Designing a nanobody against a SET domain from Actinomycetota

The target was a SET domain from Actinomycetota, possibly one part of a larger protein: MQVGWLTPQAEVRNAGLKGQGVYALARILAGQTVAAFGGHIVTADQLHELPGWQLERSLQVDHQLFLTTTELEDPADFINHSCQANCGFLGSNMLRSMKDIEIGEELSFDYAMSDSAPYDEFECHCGSPICRGQVQADAWKGPELQQQYAGYFSAYLQHQIDDETRHAH

The starting binder was a nanobody of 114 residues: QVQLVESGGGLVQAGGSLRLSCAASGSTFGTFTMGWYRQAPGKQRELVAAIKKKSRIKYADSVKGRFTLSRDNAKNTVYLQMNSLKPEDTAVYYCNVDTRDEYWGQGTQVTVSS

Predicted structure:
Amino acid sequence: MQVGWLTPQAEVRNAGLKGQGVYALARILAGQTVAAFGGHIVTADQLHELPGWQLERSLQVDHQLFLTTTELEDPADFINHSCQANCGFLGSNMLRSMKDIEIGEELSFDYAMSDSAPYDEFECHCGSPICRGQVQADAWKGPELQQQYAGYFSAYLQHQIDDETRHAH
Amino acid sequence: QVQLVESGGGLVQAGGSLRLSCAASGSTFGTFTMGWYRQAPGKQRELVAAIKKKSRIKYADSVKGRFTLSRDNAKNTVYLQMNSLKPEDTAVYYCNVDTRDEYWGQGTQVTVSS
């Protein structure tokens, strides 16, 4: 079974019930691979049967397929959502820095880069000045997000964006 | 182990407000959800509101816009501010922490009279 990976330039910080996150220990230059998600593939039907803590550790990798883990301490799973993310996807299960990340800065990705199924909708309190407030399964369709995250969507979702752009013309 | 102490329930007239508190103590690991469930007589326990990880909040449709979940990180406490209360909100409210092992409070009664 493939365990996830986190760059040694970052660490999980666990504040217990105050929350958890991943923070840079050194300056991370733009374009570096910072994390890889581990686990195994489940279908959408299987996803709905998972216990809640495991559902929260699931990553959509295709329209009906999800990567999920049984490891409580898989470090990639602690990377939080931000509506102003500093990491984006490389392929379907890896993250790379989108910009230079300074020492002490929190690593984040935007769930809109990979999510298209309605299982992961929420009210967001990330604190970003561009926070969307409500994060919906169709967020990836927004032209502003497509521009903001150009080149950083998960591979399957970028393919769908490209298909819809071609179809509109 | 996680220990949960709930407070803030009671009797209130329709249209009124209550604020529930749940203080958590002990150690946790992994990703967890903290929030509130409720159970009315003859009904199954249902989610009311939960904070997931650091900044994601999910509400039941029946309470959106009326209830607000917040967290005081310094006190390891979540609050449920319940406004515009309706008789249908009458239930025992339970604090929950889910880290792989589920932890539950003892429950606090909320009664909304018409």
């Amino acid at each position: 079974m493939q365990v996830g990976w986190l760059t040694p330039q970052a660490e999980v910080r666990n504040a217990g019930l105050k929350g958890q996150g991943v923070y840079a220990l050194a300056r991370i230059l733009a374009g570096q691979t910072v994390a890889a998600f581990g686990g195994h593939i489940v279908t959408a039907d299987q996803l709905h049967e998972l216990p809640g803590w495991q559902l929260e550790r699931s990553l959509q990798v295709d329209h009906q397929l999800f990567l999920t883990t049984t490891e409580l301490e898989d470090p990639a799973d602690f990377i939080n959502h931000s509506c102003q993310a500093n990491c984006g996807f490389l392929g379907s299960n890896m993250l790379r820095s989108m910009k230079d990340i300074e020492i002490g800065e929190e690593l984040s990705f935007d769930y809109a880069m990979s999510d298209s199924a309605p299982y992961d909708e929420f009210e967001c309190h990330c604190g970003s000045p561009i926070c969307r407030g409500q994060v919906q399964a169709d967020a990836w369709k927004g032209p502003e997000l497509q521009q903001q995250y150009a080149g950083y969507f998960s591979a399957y979702l970028q393919h769908q964006i490209d298909d819809e752009t071609r179809h509109a013309h | 182990q996680v220990q949960l102490v709930e407070s803030g329930g009671g009797l209130v007239q329709a249209g009124g407000s209550l604020r529930l508190s749940c203080a958590a103590s002990g150690s946790t690991f992994g990703t967890f959800t903290m929030g509130w469930y409720r159970q009315a007589p003859g009904k199954q326990r249902e989610l009311v509101a939960a904070i997931k990880k650091k900044s994601r909040i999910k509400y039941a449709d029946s309470v959106k816009g009326r209830f607000t979940l917040s967290r005081d990180n310094a006190k390891n406490t979540v609050y449920l501010q319940m406004n515009s209360l309706k008789p249908e909100d009458t239930a025992v409210y339970y604090c929950n922490v889910d880290t792989r092992d589920e932890y539950w409070g003892q429950g606090t009664q909320v009664t909304v009279s018409s």

Residues are numbered sequentially along each chain, not by an antibody scheme. All structures and binding effects described here were predicted by computation, and none was measured.

In the starting model, the binder's CDR2 loop covered a largely acidic site. Its K52 formed a salt bridge with target E56, K53 hydrogen-bonded to the backbone of target D77, and K54 reached target Y23 and E106. Binder R56 paired with target E56 and D120 while lying against target Y111 and F122. The backbones of binder S55 and I57 bonded to those of target H125 and E123, respectively. Further out, the framework touched target L17 and K18, and R100 in CDR3 rested on target W53 and L72. Each variant was built on, and compared with, the best design so far, called the reference.

The first variant, T31->I + K53->L + K54->R, was predicted to be damaging. In the reference, T31 in CDR1 had only grazed the target, whereas both CDR2 lysines made polar contacts. A leucine side chain cannot donate the hydrogen bond that target D77 had received, but the variant could not be placed reliably, so the cause remained open.

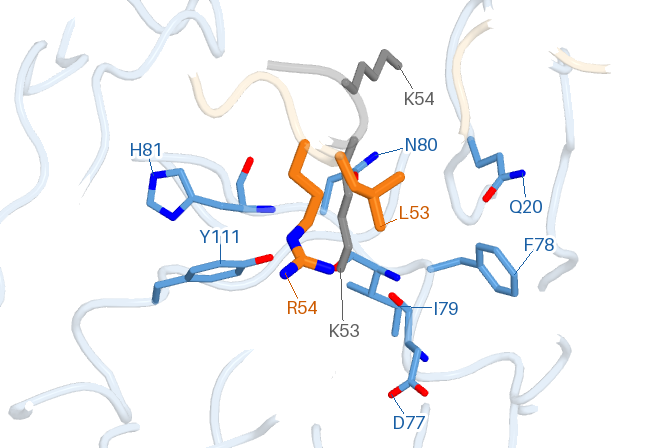
K54->R and K53->L near target Q20, D77, F78, I79, N80, H81 and Y111, with the variant laid onto the earlier pose, old side chains in gray, new ones in orange and target residues in blue. Each close-up shows one of several predicted models, with close polar atoms joined by dashes; the text counts only contacts that most of the models share.

With T31->Q + K52->H + R56->N, computed binding went down. The two CDR2 edits removed the positive charges that had paired with target E56 and D120. That was a plausible cost on an acidic surface, although there was no dependable model of the new complex to confirm it.

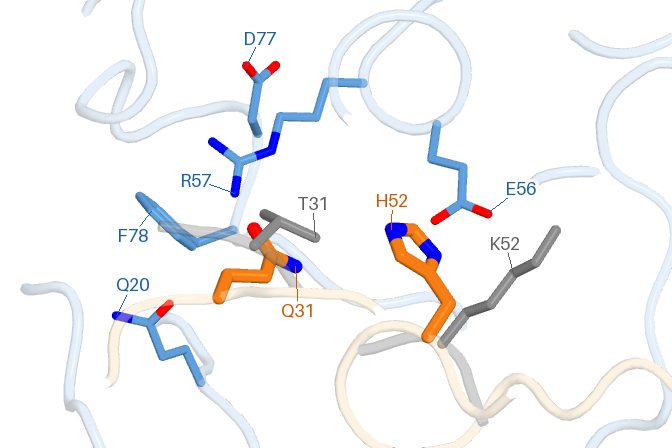
T31->Q and K52->H beside target Q20, E56, R57, D77 and F78.

T31->I + I57->V + Y59->R was favored by the calculation. Binder I31 packed against target L17, and its backbone bonded to target Q20. In CDR2, V57 kept the main-chain bond to target E123 and lay against both that residue and target H125. Where binder Y59 had simply rested on target E123, R59 formed a salt bridge, a natural match for a carboxylate.

More of CDR1 engaged as well, with F29 meeting target F78, F32 meeting target D77 and T33 bonding to target E56, although binder R56 lost its bridge to that glutamate. No single edit could be credited, and all three were carried forward in the new reference.

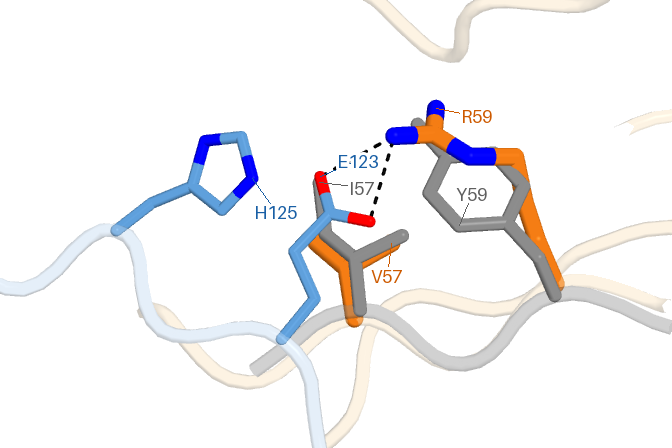
I57->V and Y59->R with target E123 and H125.

The predicted effect of K54->R + V57->Y + R59->Y was negative. Binder R54 left the lysine's partners, target Y23 and E106, and bonded instead to target Y111 and the backbone of target I79. Binder Y57 retained the main-chain bond, but Y59 hardly reached target E123. The loss of salt bridges at binder positions 54 and 59 may have outweighed a new one between binder K58 and target D120.

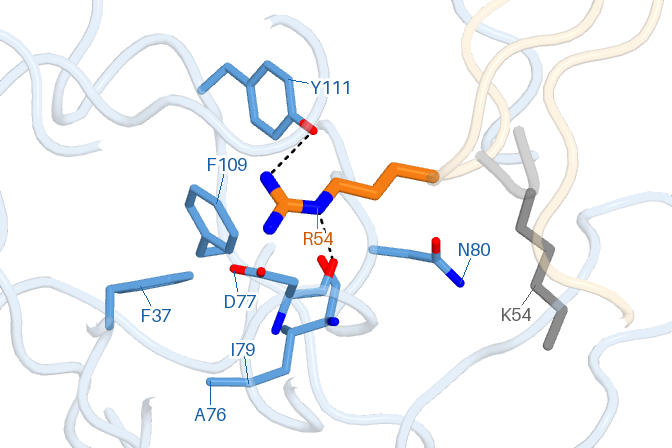
K54->R among target F37, A76, D77, I79, N80, F109 and Y111, with the old binder laid onto the new pose.

K53->L + V57->Y + R59->Y was predicted to be severely damaging. It removed the amine that bonded to target D77 and Y111 in the reference, along with the charge that paired with target E123. No trustworthy pose emerged, so blaming these losses was only an inference from the old contacts.

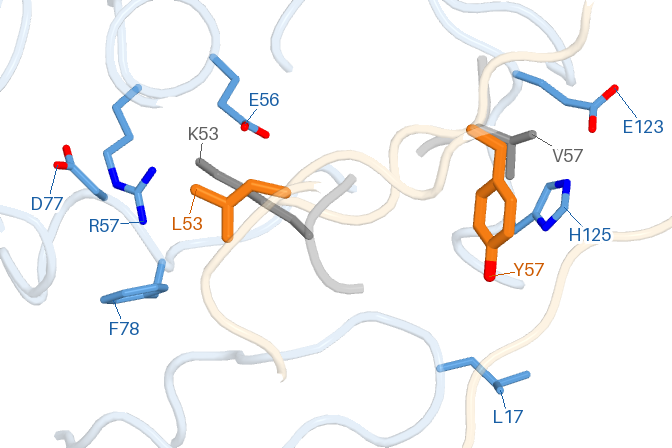
K53->L and V57->Y with target L17, E56, R57, D77, F78, E123 and H125.

V57->Y on its own was disfavored by the calculation. Tyrosine made the same kinds of contact with target E123 and H125 as valine had, but the binder shifted. Despite some new packing elsewhere, its F29 came away from target N14 and E73, and its A24 from target L17. The larger ring probably could not be accommodated without disturbing distant parts of the interface.

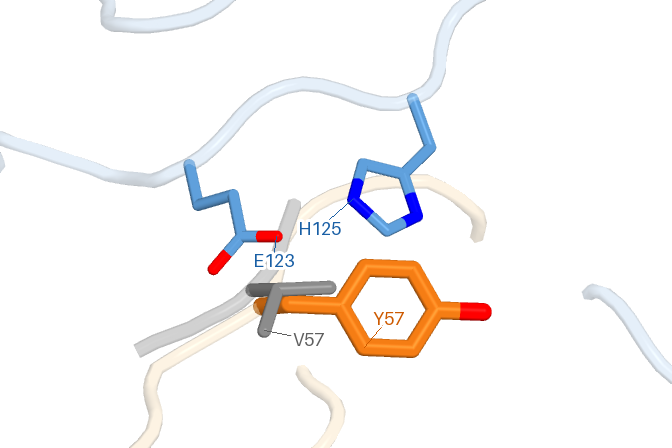
V57->Y next to target E123 and H125.

F29->Y was predicted to be tolerated, with computed binding about unchanged. This CDR1 phenylalanine had touched target N14, E73 and F78, and tyrosine kept only the first of these. New hydrogen bonds from framework N73 to the backbone of target A15 and L17 may have offset the lost packing. The reference kept F29.

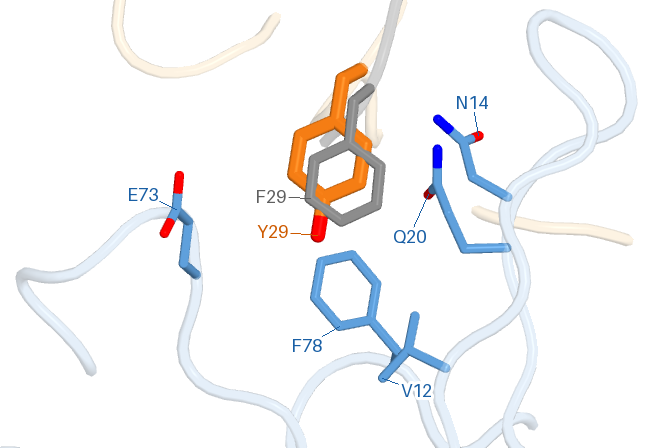
F29->Y with target V12, N14, Q20, E73 and F78.

Computed binding went down for F29->L + R59->S + D98->N. Binder L29 found no lasting partner, and S59, short and neutral, could not replace the bridge to target E123. In CDR3, N98 removed a negative charge close to target E56, but also gave up the aspartate's hydrogen bond and packing with target W53. The binder moved, and any relief of repulsion was apparently too small to cover the losses.

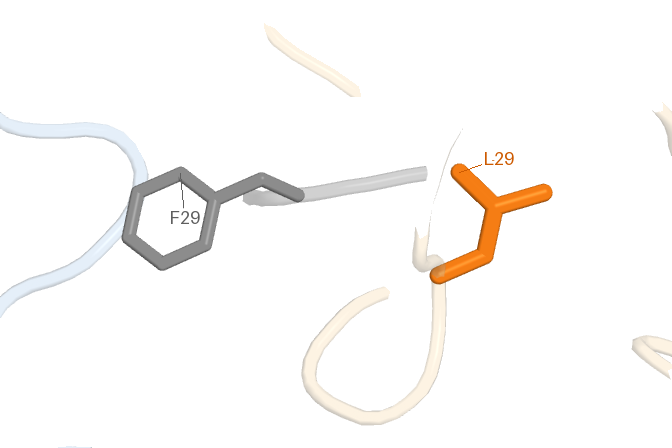
F29->L, with the old binder laid onto the new pose and no target residue near enough to be drawn.

For K53->L + K54->R, the predicted effect was negative. Binder L53 exchanged the lysine's bonds to target D77 and Y111 for packing against target E56, R57 and F78. Binder R54 took over those vacated partners but abandoned target Y23 and E106. The pose changed and binder F29 lost target N14 and E73, so the new contacts seemed a poor trade for the old arrangement.

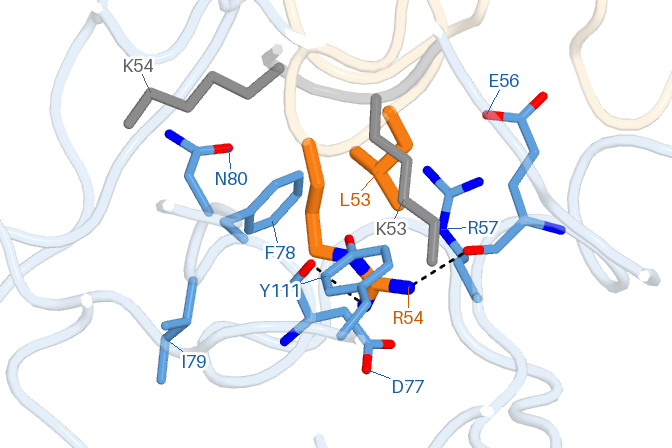
K54->R and K53->L near target E56, R57, D77, F78, I79, N80 and Y111, with the old binder laid onto the new pose.

K54->R alone sent computed binding sharply down. Here arginine kept the links to target Y23 and E106 and added a bond to the backbone of target K18, so the local contacts did not explain the drop. Losses elsewhere, including those of binder F29 with target E73 and F78, may have contributed. This single edit fared worse than it had alongside K53->L, a warning that the effect of an edit can depend on its neighbors.

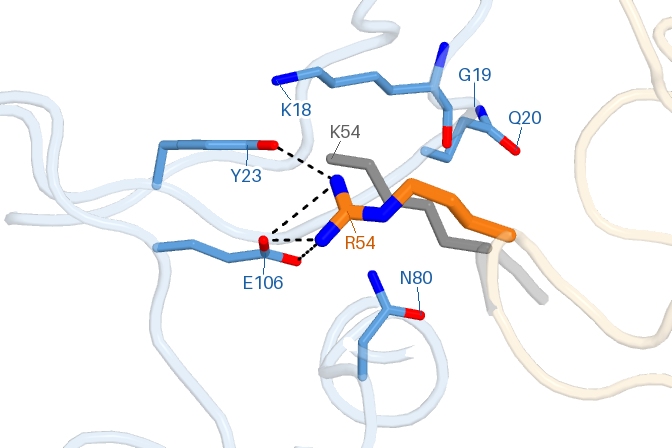
K54->R with target K18, G19, Q20, Y23, N80 and E106.

The CDR3 pair T99->V + R100->Y was disfavored by the calculation. Binder position 99 was marginal to the interface with either side chain. Binder R100 had lain against target W53 and bonded to the backbone of target T70, whereas Y100 touched only target L72. Arginine can both stack on an indole ring and donate to a carbonyl, and losing that combination was the likelier cause.

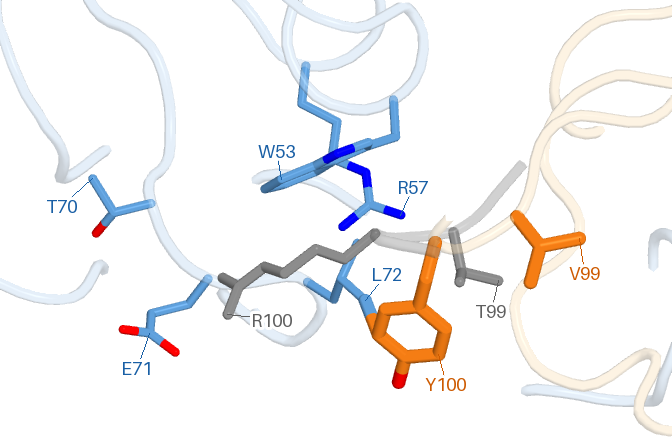
R100->Y and T99->V near target W53, R57, T70, E71 and L72.

F32->W + K53->Y + D98->V was predicted to be damaging. Binder F32 had fitted against target R57, D77 and F78, but the bulkier tryptophan retained only the last. Binder Y53 still bonded to target D77 but not to target Y111, and V98 in CDR3 scarcely reached target W53. Each edited position lost something, so the blame could not be apportioned.

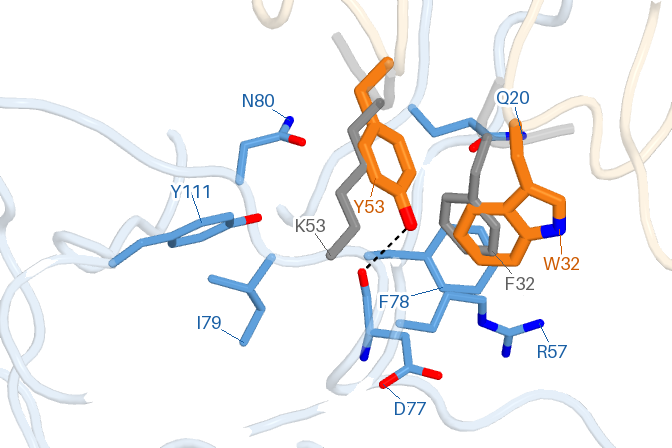
F32->W and K53->Y with target Q20, R57, D77, F78, I79, N80 and Y111.

F29->M + F32->A + K54->Y had a strongly negative predicted effect. It stripped out both CDR1 rings that had met target F78, together with the charge facing target E106. These were reasonable suspects, but the modelled complex was too uncertain to show what the replacements did.

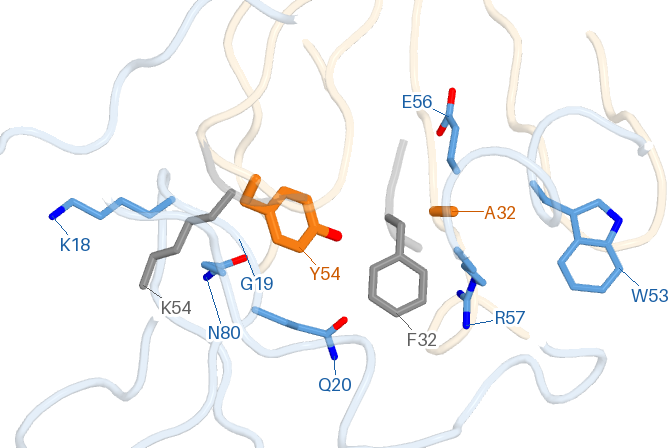
K54->Y and F32->A with target K18, G19, Q20, W53, E56, R57 and N80.

With R56->L, computed binding went up. In the reference, this CDR2 arginine had bonded to target Y111 and paired with target D120. Leucine gave up both polar links, kept the packing against target Y111 and F122, and extended it to target H81 and C124. These aromatic and sulfur-containing side chains probably suited a compact hydrophobic group better than a charge, which is costly to remove from water.

The binder also resettled, its K52 gaining a bond to the backbone of target E56 while its F29 left target N14 and E73. Those F29 contacts were therefore not indispensable. Because the edit stood alone, the gain could be assigned to it, and L56 entered the reference.

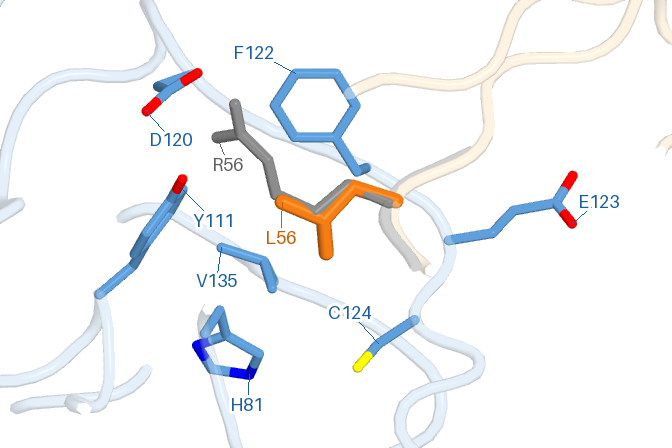
R56->L among target H81, Y111, D120, F122, E123, C124 and V135.

T28->I + K54->R was predicted to be advantageous, and both edits were carried forward. In CDR1, T28 had only brushed target E73, and I28 had no persistent contact. Binder R54 held the bridge to target E106 and bonded to the backbone of target K18 in place of target Y23. Meanwhile, binder F29 regained target N14, E73 and F78.

The contrast with K54->R alone was instructive, since similar local contacts had then accompanied a large predicted loss. Every earlier R54 variant also carried R56, so leucine there may have made the arginine easier to accommodate. Alternatively, I28 may have helped indirectly by shaping CDR1. No variant separated these explanations.

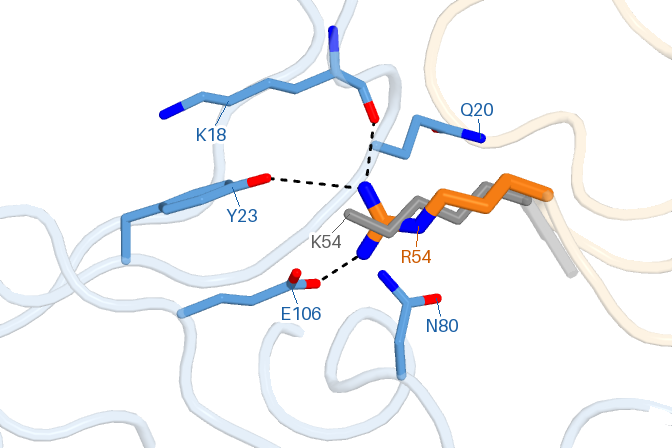
K54->R beside target K18, Q20, Y23, N80 and E106.

F29->Y + K53->L + L56->R was heavily disfavored by the calculation. Binder Y29 kept target N14 but lost target V12, E73 and F78. Binder L53 lay against target Q20 and N80 instead of bonding to the backbone of target D77 and I79. Restoring binder R56 sacrificed the packing with target H81 and C124. The result agreed with the earlier preference for leucine there, though all three edits could have contributed.

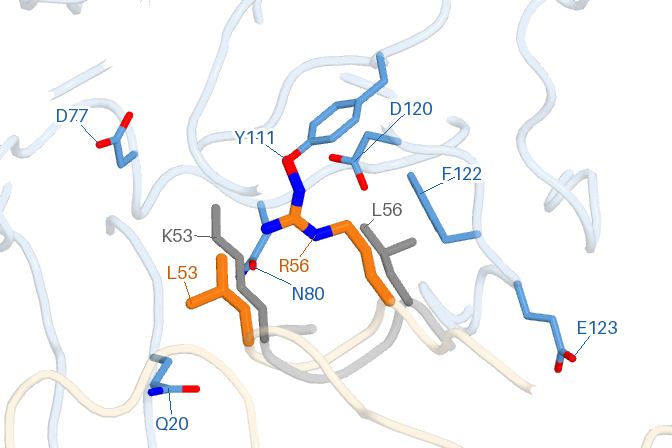
L56->R and K53->L with target Q20, D77, N80, Y111, D120, F122 and E123.

The best design overall carried T28->I + T31->I + K54->R + R56->L + I57->V + Y59->R. Its computed binding was far better than that of the starting nanobody, and its interface was modelled with confidence.

Its sequence was: QVQLVESGGGLVQAGGSLRLSCAASGSIFGIFTMGWYRQAPGKQRELVAAIKKRSLVKRADSVKGRFTLSRDNAKNTVYLQMNSLKPEDTAVYYCNVDTRDEYWGQGTQVTVSS

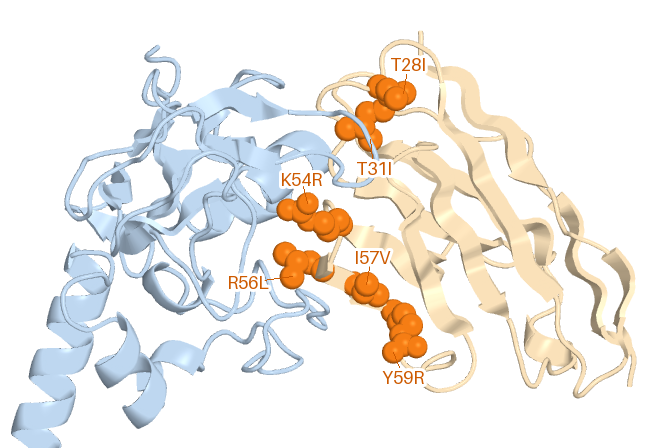
The whole final complex, with the target in pale blue, the binder in pale orange and the side chains that differ from the start as orange spheres.

Taken together, the predictions favored a binder whose CDR2 combined a hydrophobic center with positive charges around it. The clearest preference was for leucine at binder position 56, against target H81, Y111, F122 and C124. Beside it, binder S55 and a compact V57 paired with the target backbone. The favored design placed basic side chains at 52, 54 and 59, facing target D120, E106 and E123, respectively, and a lysine at 53 donating to the target backbone. Whether lysine or arginine served better at 54 depended on the rest of the binder.

Outside CDR2, the predictions favored phenylalanines at binder positions 29 and 32 around target F78, with tyrosine tolerated at 29 in one setting, and they favored keeping binder D98 and R100 against target W53. The binder's isoleucines at 28 and 31 belonged to favored combinations but were never tested alone. The calculations argued most directly against tyrosine at binder position 57 and arginine at 56, especially with another arginine at 54. They also disfavored the combinations that removed the CDR1 rings or the positive charges at binder positions 52, 53, 54, 59 or 100.